Antibody Fv against a bacterial YdeI/OmpD-associated family protein: a mutant-by-mutant walkthrough

The target is a YdeI/OmpD-associated family protein from Bacteria, possibly one domain of it.

Target sequence: MPGNVKAALAKRELMETFRARPDYQQNDYLKWIALAVGPAAKDKRLQQMLEELETGGLFKGEPWTPPTPVTRATSKP

Starting antibody Fv, heavy chain (H:) and light chain (L:): VH: EVQLVESGGGLVQPGGSLRLSCAASGFTSSNLDMHWVRQAPGKGLEWVAYINTYEGSIDYADSVKGRFTISADTSKNTAYLQMNSLRAEDTAVYYCSRYSFSASSPSSTEYWGQGTLVTVSS VL: DIQMTQSPSSLSASVGDRVTITCRASQAIDEYLAWYQQKPGKAPKLLIYAADLLESGVPSRFSGSGSGTDFTLTISSLQPEDFATYYCQSYRDLPTFGQGTKVEIK

Co-folded model of the target and the binder:
Amino acid sequence: MPGNVKAALAKRELMETFRARPDYQQNDYLKWIALAVGPAAKDKRLQQMLEELETGGLFKGEPWTPPTPVTRATSKP
Amino acid sequence: EVQLVESGGGLVQPGGSLRLSCAASGFTSSNLDMHWVRQAPGKGLEWVAYINTYEGSIDYADSVKGRFTISADTSKNTAYLQMNSLRAEDTAVYYCSRYSFSASSPSSTEYWGQGTLVTVSS
Amino acid sequence: DIQMTQSPSSLSASVGDRVTITCRASQAIDEYLAWYQQKPGKAPKLLIYAADLLESGVPSRFSGSGSGTDFTLTISSLQPEDFATYYCQSYRDLPTFGQGTKVEIK
């Protein structure tokens, strides 16, 4: 993961949200940002990823529905 | 199946105009992330223009700026290259390429058409 | 304005040879370097992006390396289907292709 992408995820507190996406989305987001032509386009794609992670329901501008969650029993204090 | 099909090439006199089309089919995204790249006979590749309809980005190579205009109709999944004030040095095969999903792949990749020939000659 | 210079302009090699093609950028382009393969009469095909990342479906005999201004494409064991012209491309700013390297079999 490029350092600027990692820093941006951390700054926005989105790293856990990013890691909760399916593996193919994590990989394709990073590829999509890396392949953008020029620094401005790379930053635009980075900001779009961050917004989509915050809002949910989108992947690179297209509607996306999360798969059924895996449920585990947890204790709450 | 995924296809990119260029059309609109042909023979034109210097100073003339042509409009190229790049029709996309088999893609799941309506957003277009499209390049035009040309190759003069026996020569190397030259990037020409870029459009992304989601980002709203448009850029041109210096060699065509002011003469060529890239546009898109997302409802038709088609990008266009309007070429005005054509010169002999614009003679080339013009390729379109698209970075996008396909119906058969969850990962984005780069797709290319087979090209359309533009010949600018007296 | 980034200019890309490839070396050599052409080469001849035998099946099984290790082939190395170099690309030099006129200024630093970080990792924003791609390699393309083009066979006669066909559109180009992306092999490598971000200097060293292999595109899906590309054989593992292709590899990329380098940083800053100096980049290398390596074919570890040349196959008959690897006859082609290879282009590097900077995409740090606007895309800029190198002049190409034609690979011919001896």

Nobody has measured any of this: the structures and the shifts in binding are all computed, and whether any of these antibodies really binds is unknown.

1. The first mutant carries the replacement L:Y49K, in the light-chain framework beside CDR-L2 (numbering simply counts along each chain). Computed binding goes down, and the starting design stays the running best. The model finds no trustworthy placement on the target for either version, so there are no contacts to compare. The swap trades a large aromatic ring for a flexible, positively charged chain, but the structures can't say why that costs anything.

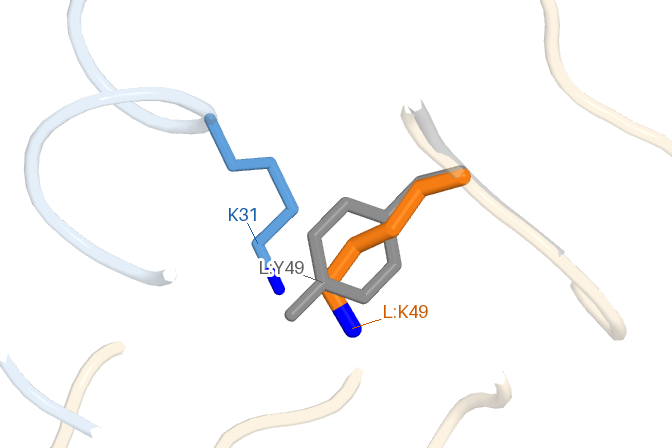
L:Y49K, with the old binder laid onto the new pose; the old side chain is gray, the new one orange and the target's K31 blue. These views use one predicted model apiece and draw its polar contacts as dashes; the text follows the consensus of the predictions, so the two can differ.

2. Next is H:S108R, in CDR-H3, again made on the starting design. Computed binding goes down here too, so the running best is unchanged. A small, neutral serine becomes a long, positively charged arginine. As before, neither version gets a dependable pose, and the reason for the drop stays open.

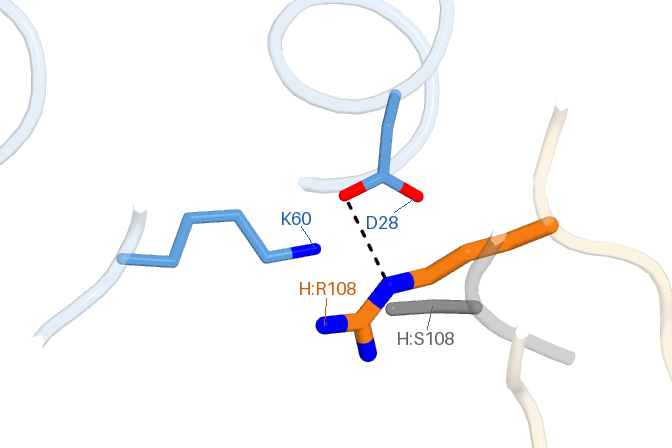
H:S108R, drawn with the target's D28 and K60.

3. This mutant has L:R92Y, in CDR-L3. Computed binding goes up, and L:Y92 joins the running best. The starting design had no reliable pose, but this one does, and in it the backbone of L:Y92 hydrogen-bonds to the target's K42. Since that bond comes from the backbone, it isn't a direct product of the tyrosine ring. A plausible reason for the gain is that removing arginine takes a positive charge away from a positively charged lysine.

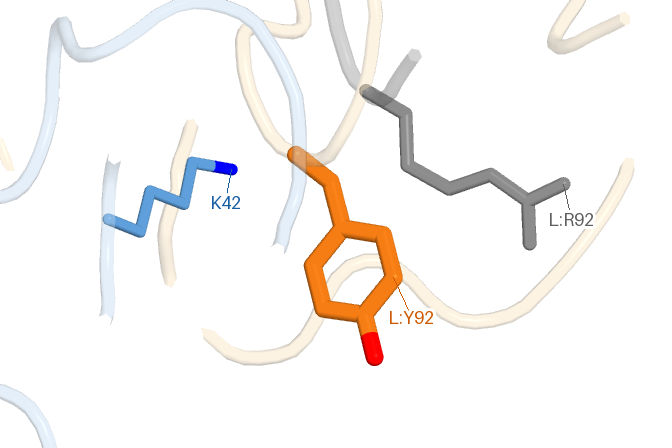
L:R92Y, drawn with the target's K42.

4. Back in CDR-H3, the replacement is H:S108D, now alongside L:Y92. Computed binding goes down, and serine stays. In the running best, H:S108 makes only slight contact with the target's D28. With aspartate there, the model no longer commits to a pose. Arginine at this position also scored lower on the starting design, so like charges meeting at D28 can't be the whole story. A small, uncharged side chain may simply suit the spot better than a charged one.

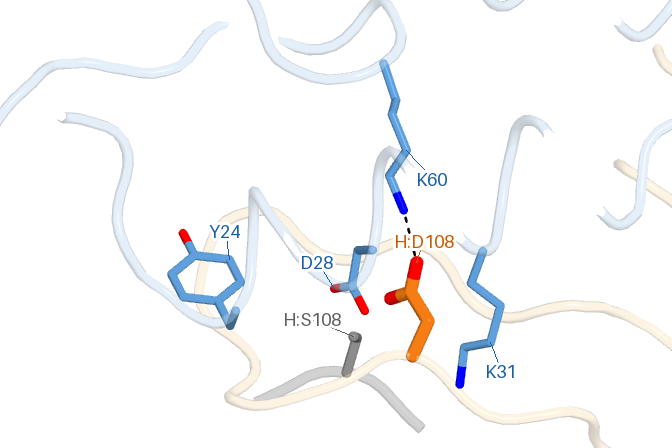
H:S108D, drawn with the target's Y24, D28, K31 and K60.

5. L:E55Y changes the end of CDR-L2. Computed binding goes down sharply, and the running best keeps glutamate. L:E55 forms a salt bridge with the target's K31, and the tyrosine version has no dependable pose at all. Tyrosine is big and can make polar contacts, but it has no negative charge to offer a lysine, which is the likely reason for the loss.

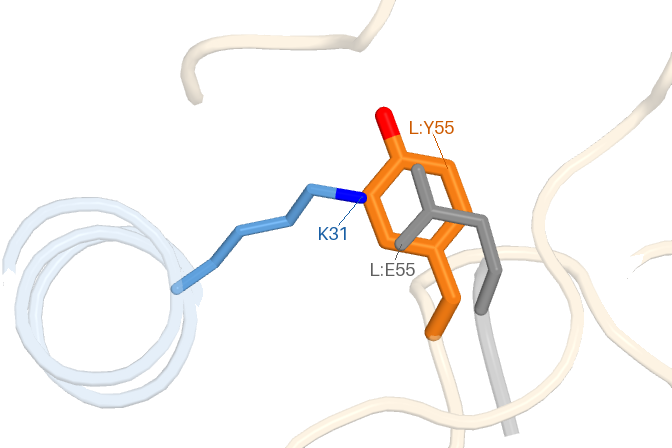
L:E55Y, drawn with the target's K31.

6. H:S108R comes round again, this time with L:Y92 in place. Computed binding goes down by a wide margin, and H:S108 is retained. The serine's faint contact with the target's D28 gives way to a model without a reliable pose. On paper an arginine could pair with D28, but no such pairing is seen. Taken with the aspartate result, this again suggests that the position doesn't welcome a charged side chain of either sign.

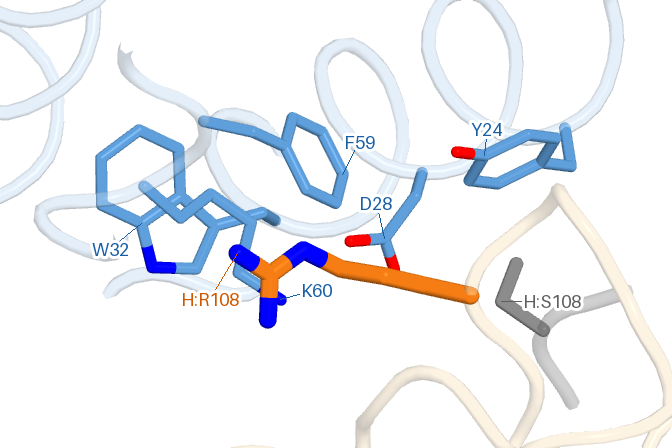
H:S108R laid onto the earlier design's pose, drawn with the target's Y24, D28, W32, F59 and K60.

7. In CDR-L3, the replacement is L:P95D. Computed binding goes down heavily, so proline remains in the running best. L:P95 rests against the target's V37, one nonpolar side chain against another. The aspartate mutant has no settled pose. Probably a charged group is a poor partner for valine, although a change from proline can also alter the loop itself, and the contacts don't separate the two effects.

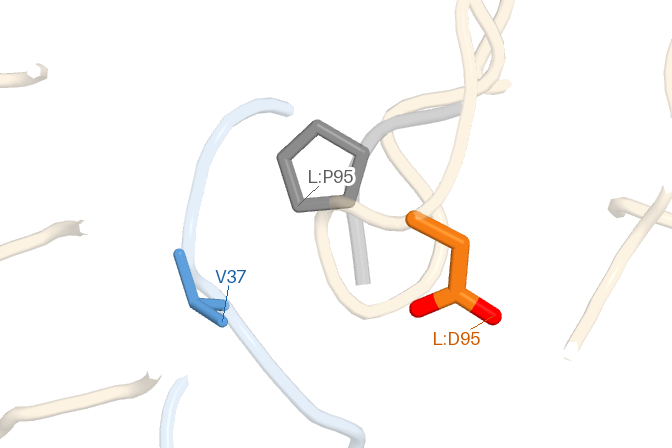
L:P95D laid onto the earlier design's pose, drawn with the target's V37.

8. H:D33Y sits in CDR-H1. Computed binding falls a long way, and the running best holds on to aspartate. There, H:D33 makes a salt bridge with the target's R45. Tyrosine carries no charge to replace it, and the model loses its firm placement. Losing the negative partner for an arginine is the simplest explanation.

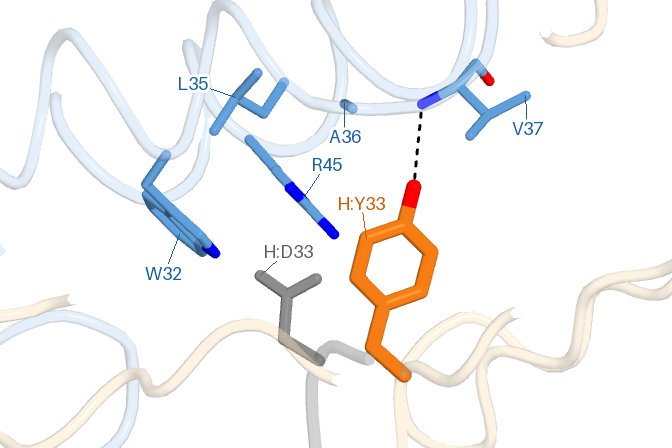
H:D33Y, drawn with the target's W32, L35, A36, V37 and R45.

9. The next mutant, H:E110Q, is late in CDR-H3. Computed binding goes down steeply, and glutamate is kept. The two side chains are nearly the same size, so the main difference is the lost negative charge. Yet H:E110 has no lasting contact with the target in the running best, and the glutamine version has no reliable pose to examine. The contacts leave this large drop unexplained.

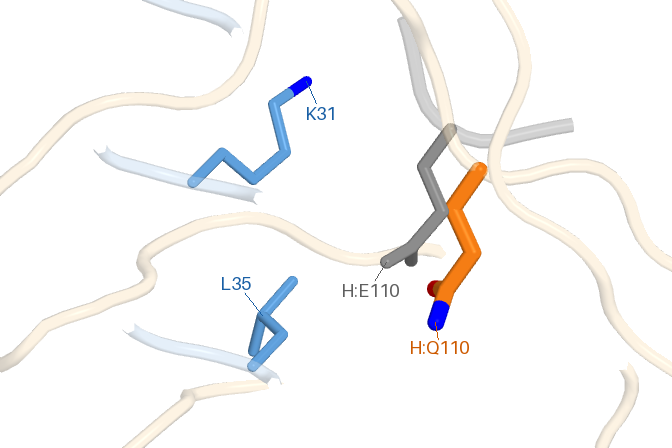
H:E110Q, drawn with the target's K31 and L35.

10. H:Y50E is in CDR-H2. Computed binding goes down, and H:Y50 stays in the running best. The tyrosine lies against the target's V37 and hydrogen-bonds to R45. Glutamate still touches V37 but shows no contact with R45, even though its charge is opposite. It seems that an aromatic ring with a polar end serves this mixed spot better than a bare acid.

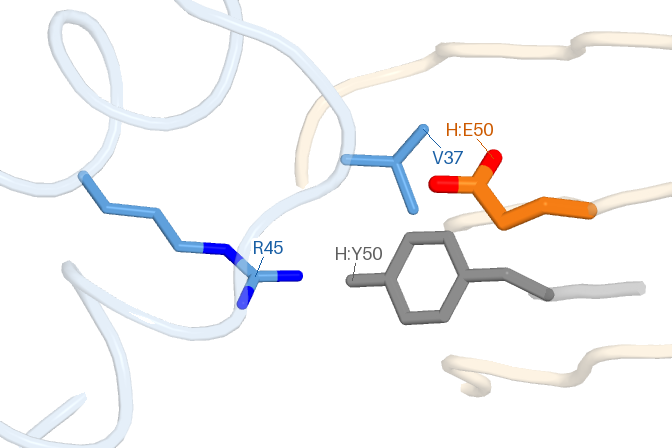
H:Y50E, drawn with the target's V37 and R45.

11. Also in CDR-H2, the replacement is H:E55R. Computed binding drops dramatically, leaving the running best as it was. H:E55 is busy: its backbone hydrogen-bonds to the target's K44, it lies against K44 and R45, and it forms a salt bridge with R45. Arginine reverses the charge next to two positive residues, and the model no longer gives a dependable pose. Repulsion between like charges is the likely cause.

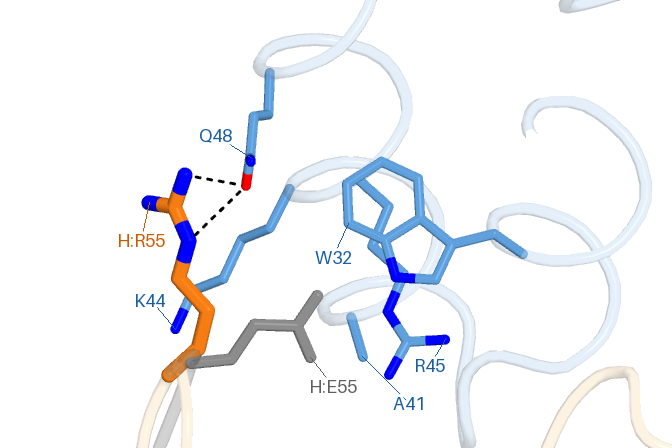
H:E55R, drawn with the target's W32, A41, K44, R45 and Q48.

12. L:Y91N falls in the middle of CDR-L3. Computed binding goes up, and L:N91 enters the running best. The tyrosine had been lying against the target's A34 and L35, and asparagine gives that up. The backbone hydrogen bond to K42 survives. Elsewhere, L:A50 now touches P2 and L:L53 touches L30. Perhaps the smaller side chain lets the neighboring loops settle closer, which would make up for the lost ring.

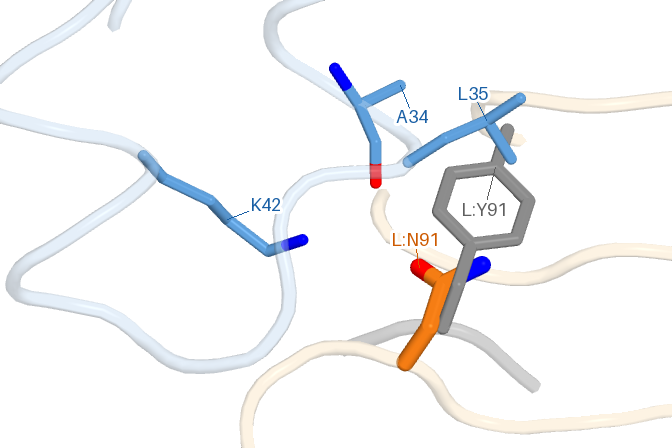
L:Y91N, drawn with the target's A34, L35 and K42.

13. This one is L:Y32T, in CDR-L1. Computed binding goes down, and the running best keeps tyrosine. L:Y32 reaches the target's P2, N4, A34 and K42, with a hydrogen bond to N4, while threonine keeps only the contact with K42. The side chain of L:N91 picks up hydrogen bonds to K42 and to the backbone of A34, but L:A50 lets go of P2. The new bonds evidently don't compensate, probably because threonine is too small to span the same patch.

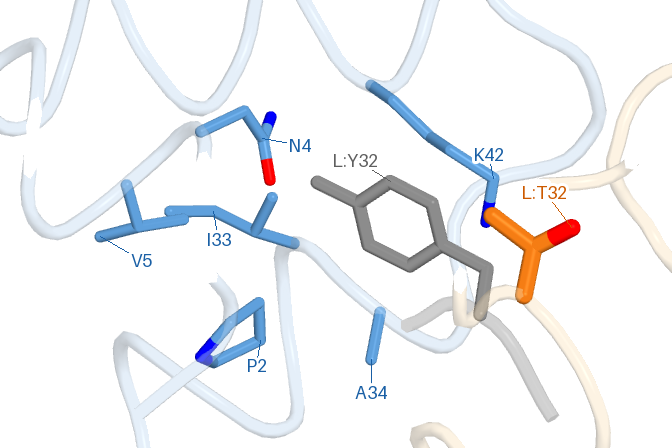
L:Y32T, drawn with the target's P2, N4, V5, I33, A34 and K42.

14. L:N91S revisits the position that was changed from tyrosine to asparagine. Computed binding goes up, and serine replaces asparagine in the running best. The backbone bond to the target's K42 remains, and the serine side chain adds a hydrogen bond to the backbone of A34. Nearby, L:D30 now touches P2, and its side chain hydrogen-bonds to the backbones of G3 and N4. Small and polar appears to suit this position, with the smaller serine predicted to do better than asparagine.

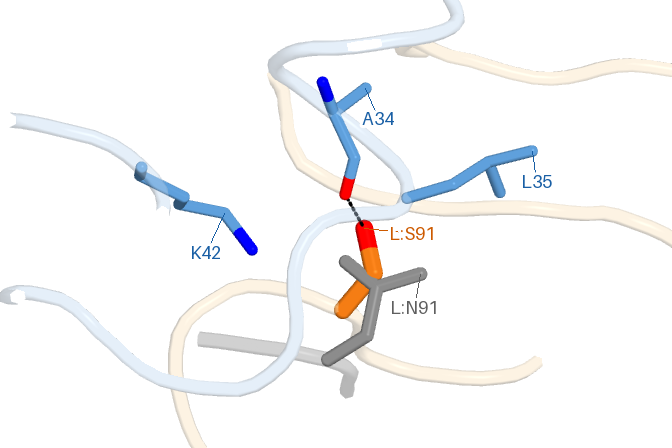
L:N91S, drawn with the target's A34, L35 and K42.

15. L:Y49Q returns to the framework position where lysine was tried on the starting design. Computed binding goes up, and glutamine is carried forward. The tyrosine's hydrogen bond to the backbone of the target's N27 disappears, while contact with K31 stays and contact with L35 appears. The heavy chain shifts too: H:F101 now lies against D28, K31 and W32, while H:Y99 and the backbone of H:S108 lose their contacts with K31. L:A50 also leaves P2. The gain may owe more to the resettled H:F101 than to glutamine's own contacts, but the model can't prove it.

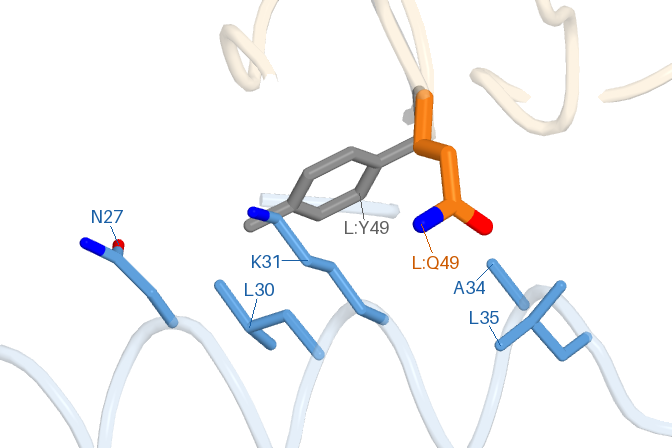
L:Y49Q, drawn with the target's N27, L30, K31, A34 and L35.

16. L:E55L tests the end of CDR-L2 once more. Computed binding goes down, and glutamate stays. Its salt bridge with the target's K31 shrinks to a marginal contact. H:F101 also loses K31, and L:Q49 moves from L35 to A34. Tyrosine failed to improve on glutamate here as well, so the common thread is probably the missing negative charge rather than size or greasiness.

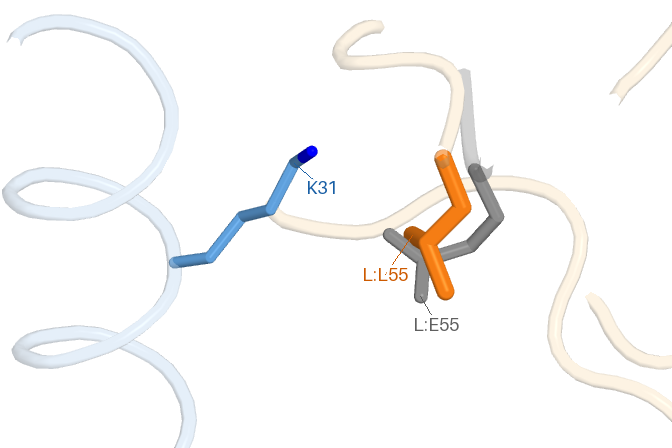
L:E55L, drawn with the target's K31.

The overall best is therefore the running best with L:Y49Q, L:N91S and L:R92Y in place, so L:91 has gone from tyrosine through asparagine to serine. Its computed binding is far above that of the starting design, and its modelled pose is a confident one.

Final design: VH: EVQLVESGGGLVQPGGSLRLSCAASGFTSSNLDMHWVRQAPGKGLEWVAYINTYEGSIDYADSVKGRFTISADTSKNTAYLQMNSLRAEDTAVYYCSRYSFSASSPSSTEYWGQGTLVTVSS VL: DIQMTQSPSSLSASVGDRVTITCRASQAIDEYLAWYQQKPGKAPKLLIQAADLLESGVPSRFSGSGSGTDFTLTISSLQPEDFATYYCQSSYDLPTFGQGTKVEIK

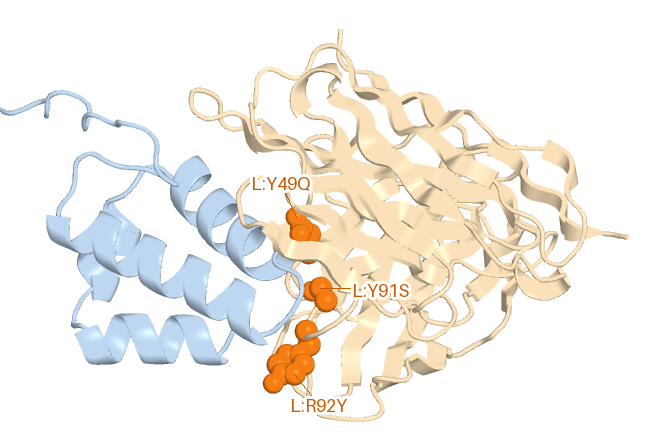
The whole final complex, with the target pale blue, the binder pale orange and the side chains that differ from the start shown as orange spheres.

So what does this target want from a binder? Above all, the predictions favor negative charge opposite its lysines and arginines. L:E55 should stay acidic to pair with K31, since both uncharged replacements lowered computed binding. H:E55 pairs with R45 and should not turn positive. H:D33 also looks worth keeping, though only tyrosine was tried there and its salt bridge with R45 is absent from the final interface.

Aromatic residues do best where they span mixed patches. L:Y32 covers P2, N4, A34 and K42, and threonine is too small a substitute. H:Y50 is favored over glutamate beside V37. H:F101 spreads over D28, K31, W32, L35 and K60 in the final model, but no replacement tested it. The same goes for L:D30 and L:E31, which hydrogen-bond to backbone at the target's start.

Bigger isn't always better, though. L:91 favors a small polar residue, H:S108 is best left small and uncharged, and L:49 favors glutamine over tyrosine, with lysine also falling below tyrosine on the starting design. At L:92, tyrosine is predicted to beat arginine.

What to avoid is extra positive charge near K31, K42, K44 and R45, and a charged residue in place of L:P95. Leave H:E110 alone too, with the caveat that its importance is predicted but not explained.